How does a nanobody grip a mostly helical surface where greasy side chains lie among amides and charges? It has to cover the former without leaving the latter stranded, away from water and without partners. The target here is an HPt domain-containing protein from Flavobacteriales. Nothing is measured in the lab: every structure and outcome is a computed prediction.

Target: MVKTTYKHIDLNSLRENTFGNIPIEREIMHLFIDMVEDYIAILDKELPNKNWQELYDATHKIKPNVSMFGIYSLESIIVELENSFRNEENLERIEETAYVVLCAFKEIKEEVQLELNSMQNE

Starting nanobody: QVQLQESGGGLVQPGGSLRLSCAASGFTLSDYDMSWVRQAPGEGREWVSGIRSSDGSTDYADSVKGRFTIARDNVKNTLYLLMDSLKSDDTAVYYCAKLNIEDFFLSGGELFSWGQGTQVTVSS

This is the structural model for those sequences.
């Protein structure tokens, strides 16, 4: 059984790539929170405007960080959403999928912030 | 092309000292956060020390605080690790590492660029 304290994130990959350097982990987490805030804002604004190119670009940009933060529950959904935006396909389902992703990222942001708080920012 | 070349390792007795060097080419060393990372036989890599590009501030793993000093020479484009009061637990290959935050966010590439490492052996 994988031991985690979080619903979405699994920090093993990040920790392997930072070799126990807490300041670097903290910096990457801060940058990820900024990316998540931007992504949520883009989804909120651009989905009603049907700006598929901007939605695709934002989804493509955050996709590698899903893997780095071990967000396994979103791996297939984020690829599906990216493809739907790129191809402008499945438009009814695209809004439902985007909403699931948006809600998950709001929860993910909270989990990363909790981890940052537990690391006792210097 | 980014290149990092470590040197200065060797065999030393407990309590001894060494200075490791990392010659950098293909980039300006002071523009990037730089680190020393070590790997003991049969173990994963462990971060040892870092120096920030922005203000030159330094940080150290608890296991080496007070014994190791990271420094850089911007004229020679070279990073140093001054190692004092060496212990057998310090035996490892020591790597110089360049932090690549931008490459990570743009392409999901590796977080660090690495040299080939230099062996430090502390034994009586």
């Amino acid at each position: 059984m994988v031991k985690t304290t979080y619903k979405h994130i699994d920090l093993n990959s990040l920790r392997e790539n930072t070799f126990g350097n807490i300041p670097i982990e903290r910096e990457i987490m801060h940058l990820f929170i900024d990316m998540v805030e931007d992504y949520i804002a883009i989804l909120d604004k651009e989905l009603p405007n049907k700006n598929w190119q901007e939605l695709y670009d934002a989804t493509h940009k955050i996709k590698p960080n899903v893997s780095m933060f071990g967000i396994y529950s979103l791996e297939s959904i984020i690829v599906e959403l990216e493809n739907s935006f790129r191809n402008e396909e499945n438009l009814e389902r695209i809004e439902e999928t985007a909403y699931v992703v948006l809600c998950a990222f709001k929860e993910i942001k909270e989990e990363v912030q909790l981890e940052l708080n537990s690391m006792q920012n210097e | 092309q980014v290149q990092l070349q470590e040197s200065g390792g060797g065999l030393v007795q407990p309590g001894g000292s060494l200075r490791l060097s990392c010659a950098a080419s293909g980039f300006t060393l002071s523009d990037y956060d730089m680190s020393w990372v070590r790997q003991a036989p049969g173990e994963g890599r462990e971060w040892v020390s870092g120096i920030r590009s922005s203000d030159g501030s330094t940080d150290y793993a608890d296991s080496v605080k007070g014994r190791f000093t990271i420094a850089r020479d911007n004229v020679k484009n070279t990073l140093y690790l001054l190692m004092d009061s060496l212990k057998s637990d310090d035996t490892a290959v020591y790597y110089c590492a360049k932090l690549n935050i931008e490459d990570f966010f743009l392409s999901g590439g590796e977080l660090f660029s690495w040299g080939q490492g230099t062996q430090v052996t502390v034994s009586s």

Numbering is sequential along each chain, following no antibody scheme. Initially, the binder's framework residues Arg45, Trp47 and Trp114 surround Phe19 in a target loop, while CDR3 lies against the helices. Each variant is made from the incumbent, the best design so far.

The first variant changes two CDR3 residues: phenylalanine 105 to isoleucine and phenylalanine 112 to serine. The former rests on target Leu31, Met35 and Asn65, the latter on Phe19 and Ile24. Against the incumbent, the pair likely loses on binding. No reliable pose emerges, perhaps because two large nonpolar surfaces shrink together.

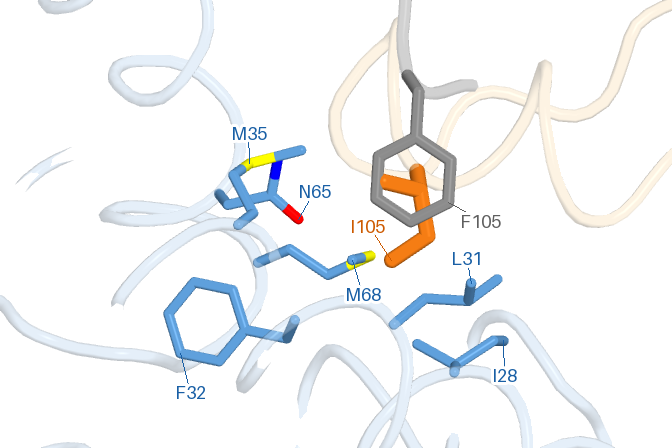
Phenylalanine 105 to isoleucine near target Leu31 and Met35, with the old side chain gray, the new orange and target residues blue. Each close-up shows one of several predicted models, with close polar atoms joined by dashes; a bond that most other predictions lack is treated as absent in the text.

Next come aspartate 33 to glutamine in CDR1, aspartate 59 to leucine in CDR2 and phenylalanine 104 to histidine in CDR3. The originals respectively sit near the target's like-charged Glu27, graze Pro23, and cover Asn65 and Met68. The predicted hold is looser. The pose is uncertain, so contacts cannot explain why.

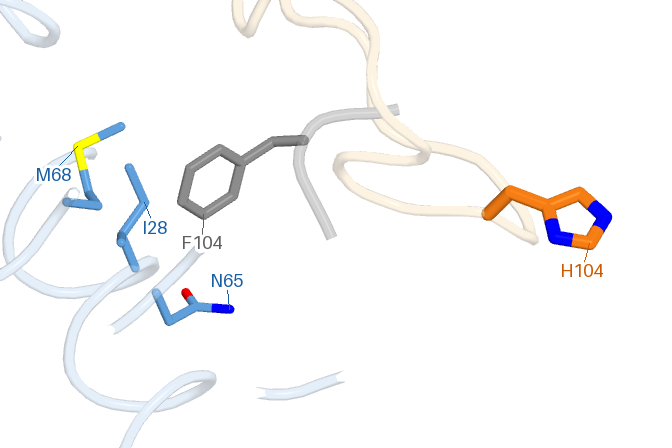
Phenylalanine 104 to histidine, overlaid on the earlier pose, near target Asn65 and Met68.

Another variant combines serine 35 to methionine, aspartate 59 to phenylalanine and leucine 111 to tyrosine. The CDR1 serine has no steady partner, the aspartate brushes target Pro23, and the CDR3 leucine meets Ile28. These mutations push predicted binding sharply downward. No pose is dependable; three bulkier side chains may crowd the interface.

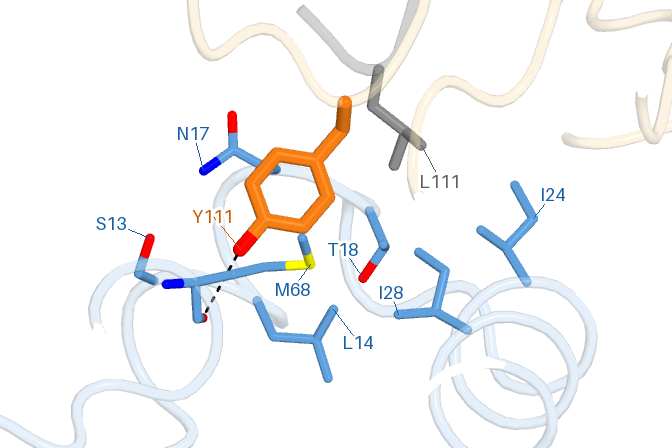
Leucine 111 to tyrosine near target Thr18 and Ile28.

Aspartate 33 to asparagine comes with leucine 99 to glycine and phenylalanine 104 to tryptophan. The aspartate neighbors target Glu27, the CDR3 leucine skims Ile24, and the ring covers Asn65 and Met68. Modelled binding is much weaker. Without a trustworthy pose, I can only suspect that glycine loosens the loop or tryptophan fits poorly.

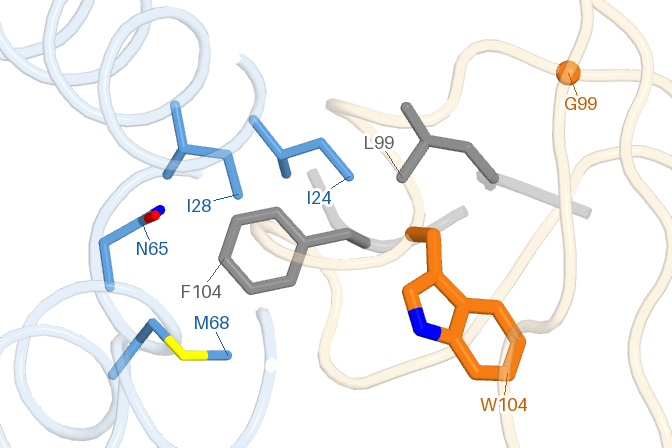
Phenylalanine 104 to tryptophan and leucine 99 to glycine near target Ile24 and Met68.

Aspartate 59 to proline and leucine 99 to phenylalanine replace residues that just reach target Pro23 and Ile24, respectively. With both made, the nanobody is expected to bind worse. Its placement is unresolved, leaving the cause open.

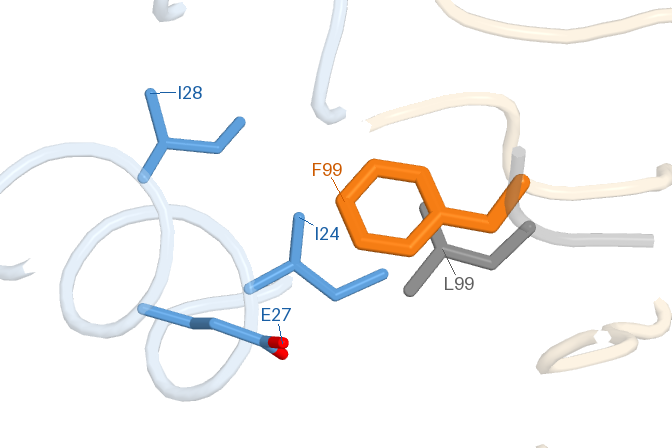
Leucine 99 to phenylalanine near target Ile24, Glu27 and Ile28.

Phenylalanine 104 to arginine and phenylalanine 105 to valine remove adjacent rings that together cover target Leu31, Met35, Asn65 and Met68. Here the prediction is about the same binding, and the incumbent stays. The pose shifts: binder Arg104 forms a salt bridge with target Glu27 and leans on Leu31, while binder Val105 only grazes Lys61. The binder's Leu106 now covers target Ile28, Leu31 and Phe32, plausibly helping offset the lost rings.

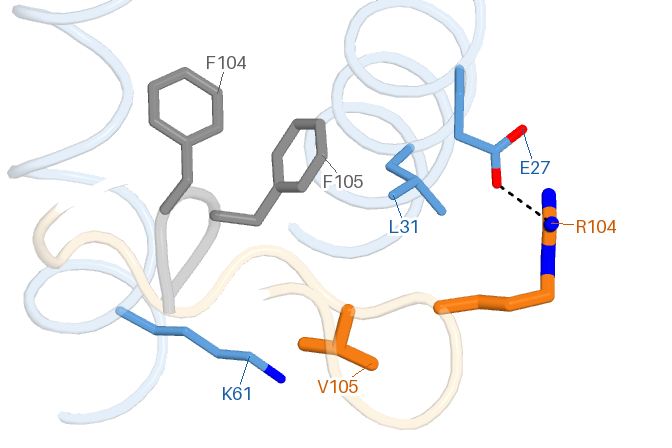
Phenylalanine 104 to arginine and phenylalanine 105 to valine near target Glu27, Leu31 and Lys61, with the old binder overlaid on the new pose.

Phenylalanine 104 to tyrosine adds a hydroxyl to the ring on target Asn65 and Met68, while serine 107 to threonine alters a CDR3 residue without steady contacts. Against the incumbent, this variant likely wins by a wide margin, and both mutations carry forward. Binder Tyr104 keeps the old partners, adds Pro64 and hydrogen-bonds to Asn65, which binder Phe105 releases. The threonine finds no steady partner, so a ring that also satisfies an amide is the likelier explanation, though neither mutation is tested alone.

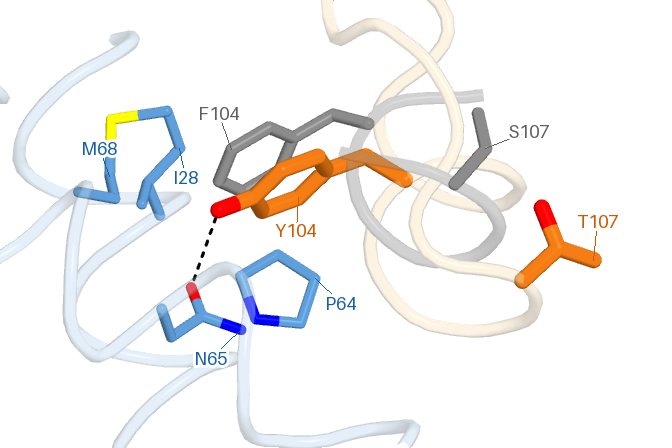
Phenylalanine 104 to tyrosine and serine 107 to threonine near target Pro64, Asn65 and Met68.

Tyrosine 104 to leucine, phenylalanine 105 to isoleucine and leucine 106 to isoleucine follow. The tyrosine bonds to target Asn65, the phenylalanine now covers Ile28, Leu31, Phe32 and Met35, and the leucine brushes Lys61. The computed hold is far looser. In a shifted pose, binder Ile105 rests on target Lys61 and its mutated neighbors make only glancing contacts, suggesting that hydrophobicity alone is insufficient.

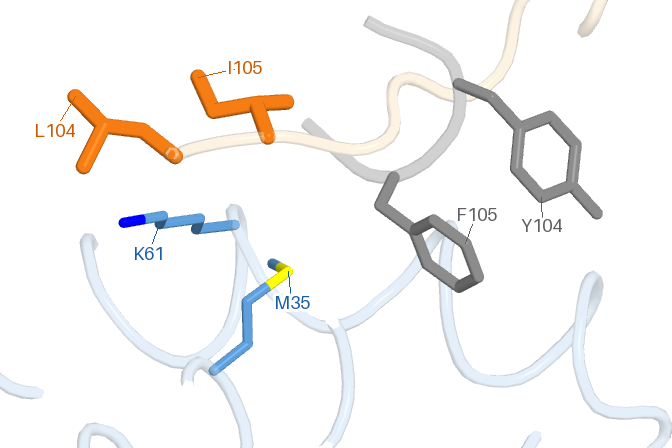
Tyrosine 104 to leucine and phenylalanine 105 to isoleucine near target Met35 and Lys61, with the old binder overlaid on the new pose.

Phenylalanine 105 to leucine and phenylalanine 112 to tyrosine alter the rings on the target's Leu31 patch and Phe19, respectively. Together they push predicted binding upward, and both are kept. Binder Leu105 contacts target Leu31 and Met68, with a backbone hydrogen bond to Asn65. Binder Tyr112 retains Phe19 and hydrogen-bonds to the target's Thr18 backbone and Asn21, which also bonds to binder Ser35. This polar network may secure the target loop, though the mutations' effects cannot be separated.

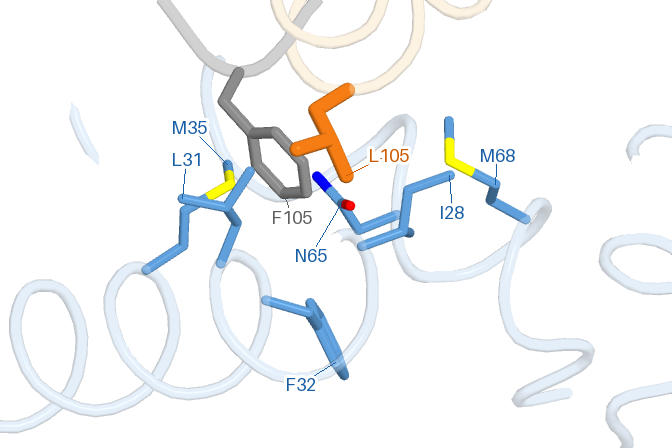
Phenylalanine 105 to leucine near target Leu31, Asn65 and Met68.

Aspartate 33 to tyrosine changes a residue lying on target Ile24 near Glu27, and leucine 106 to lysine one resting on Lys61. Predicted binding is weaker. Binder Tyr33 hydrogen-bonds to target Asn21 while binder Ser35 loses that bond, and binder Lys106 scarcely reaches target Lys61 and Pro64. Traded bonds and neighboring positive charges may explain it.

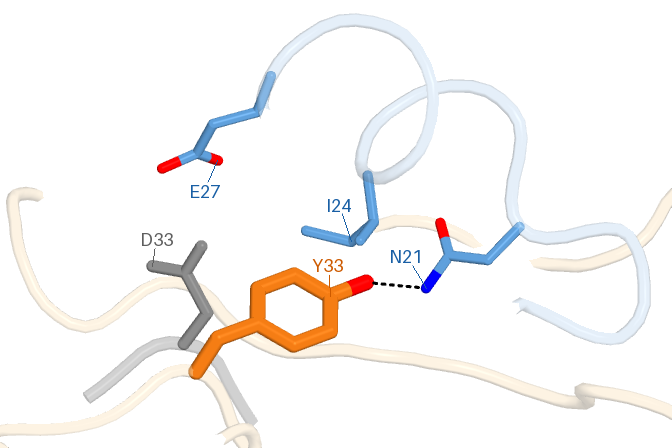
Aspartate 33 to tyrosine near target Asn21, Ile24 and Glu27.

Isoleucine 101 to lysine and leucine 105 to tyrosine replace CDR3 contacts with target Ile24 and with Leu31 and Met68, respectively. The nanobody is expected to bind far worse. The lysine pairs with target Glu27 and the tyrosine bonds to Asp38, but the pose moves, and binder Trp47 loses Gly20 and Pro23. Attractive new bonds apparently cannot repay that displacement.

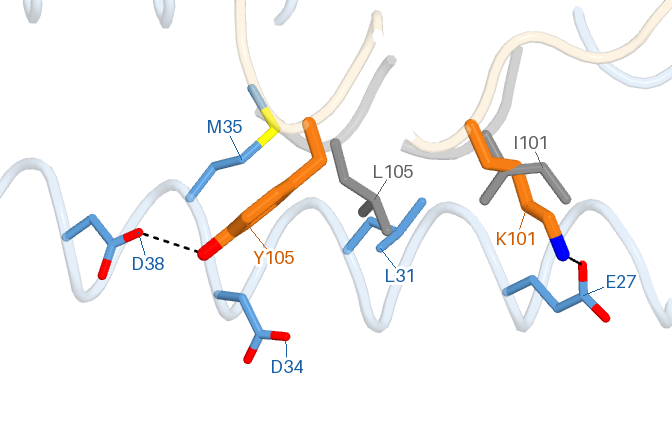
Isoleucine 101 to lysine and leucine 105 to tyrosine near target Glu27 and Asp38, with the old binder overlaid on the new pose.

Next are tyrosine 104 to phenylalanine and leucine 105 to valine. The tyrosine by now lies against target Leu14, Ile28 and Met68 and hydrogen-bonds to Asn17; the leucine still meets Leu31 and Met68. Here the prediction is poorer binding. Phenylalanine preserves the packing without the hydrogen bond, and valine trades target Met68 for Ile28 and Met35. Either loss could matter.

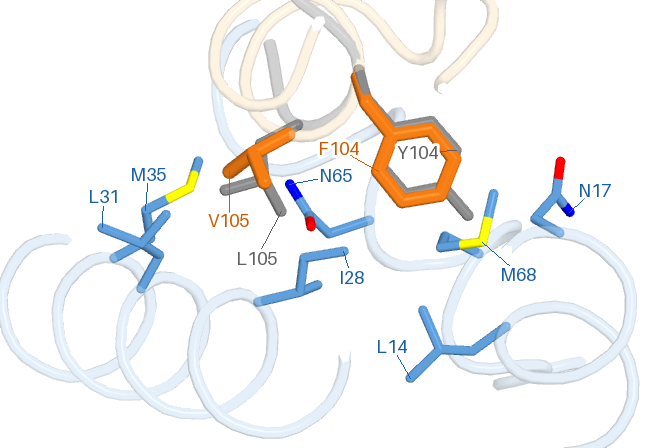
Tyrosine 104 to phenylalanine and leucine 105 to valine near target Asn17, Leu31 and Met68.

Serine 35 to asparagine and tyrosine 112 to leucine alter both hydrogen-bond partners of target Asn21, alongside threonine 107 to leucine, at a position grazing Pro64. Against the incumbent, this variant likely loses heavily. The asparagine scarcely reaches the target, binder Leu107 has no steady contact, and binder Leu112 keeps only Phe19. Dismantling the polar network probably contributes.

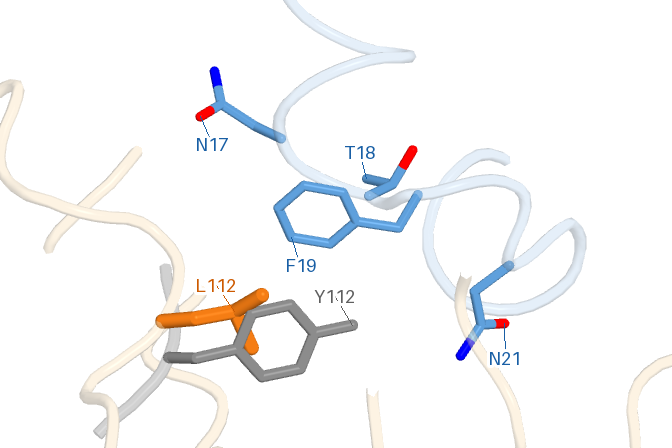
Tyrosine 112 to leucine near target Thr18, Phe19 and Asn21.

Aspartate 55 to serine and aspartate 59 to serine in CDR2 accompany glutamate 110 to proline in CDR3. Only binder Asp59 steadily touches the target, at Pro23. Modelled binding moves upward, and all three carry forward. Contacts do not explain this: binder Ser59 merely brushes Pro23, and the others remain unengaged. Less negative charge or a stiffer loop might help.

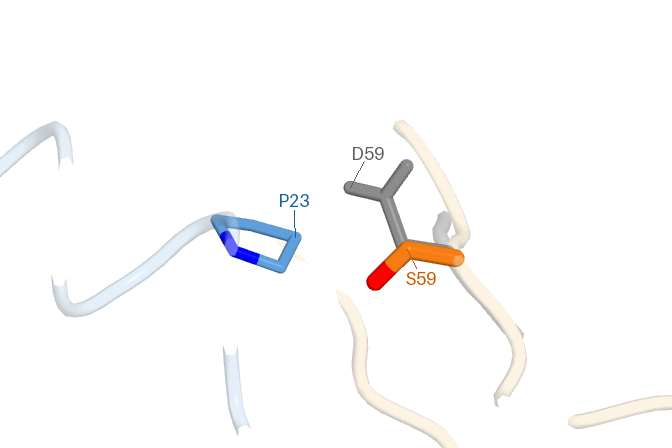
Aspartate 59 to serine beside target Pro23.

Leucine 99 to isoleucine changes a contact with target Ile24, and leucine 105 to asparagine one with Leu31, Met35 and Met68. Computed binding is much weaker. The isoleucine keeps its partner, while the asparagine retains Leu31 and the backbone bond but loses both methionines. An amide probably suits this greasy patch poorly, although binder Ile101 also changes partners.

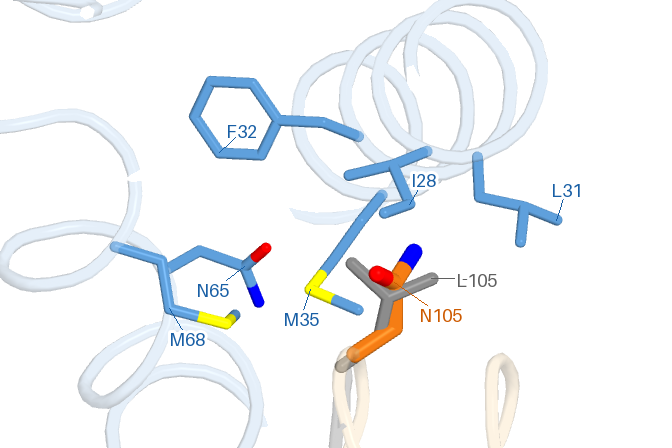
Leucine 105 to asparagine near target Leu31, Met35 and Met68.

Leucine 105 to aspartate alters that same contact, while threonine 107 to alanine trims a residue skimming target Pro64. The nanobody is expected to bind far worse. No convincing pose remains, plausibly because burying a carboxylate among nonpolar side chains is costly.

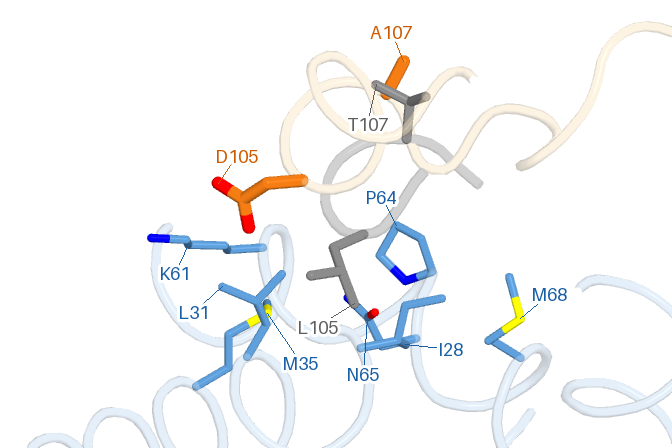
Leucine 105 to aspartate and threonine 107 to alanine near target Leu31, Pro64 and Met68.

The best design overall carries Ser55, Ser59, Tyr104, Leu105, Thr107, Pro110 and Tyr112. Its interface is confidently modelled, and it is predicted to bind far better than the start.

Final nanobody: QVQLQESGGGLVQPGGSLRLSCAASGFTLSDYDMSWVRQAPGEGREWVSGIRSSSGSTSYADSVKGRFTIARDNVKNTLYLLMDSLKSDDTAVYYCAKLNIEDYLLTGGPLYSWGQGTQVTVSS

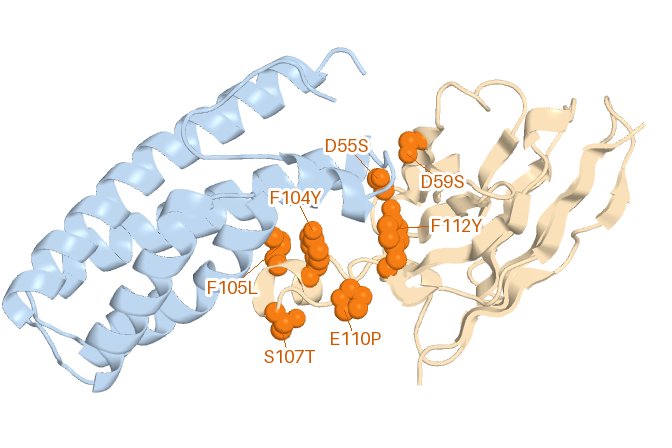
The final complex, with the target pale blue, the binder pale orange and side chains that differ from the start as orange spheres.

The predictions favor nonpolar packing edged with hydrogen bonds. Around target Phe19, that means keeping binder Arg45, Trp47 and Trp114, with Tyr112 and Ser35 bonding to target Asn21. Along the helices, they favor tyrosine at binder position 104, packing while bonding to target Asn17, and leucine at 105, reaching target Leu31, Met35 and Met68. The binder's aliphatic Leu99, Ile101 and Leu111 cover target Ile24 and Ile28, its Leu106 rests on Lys61, and its Arg52 pairs with Glu27.

Fewer acidic residues at the binder's periphery may also help. The predictions argue against polar or charged side chains at 105, against removing the ring at 112, and against buying a salt bridge at the expense of the grip on the target loop. Because every variant combines mutations, each single-position preference remains an inference.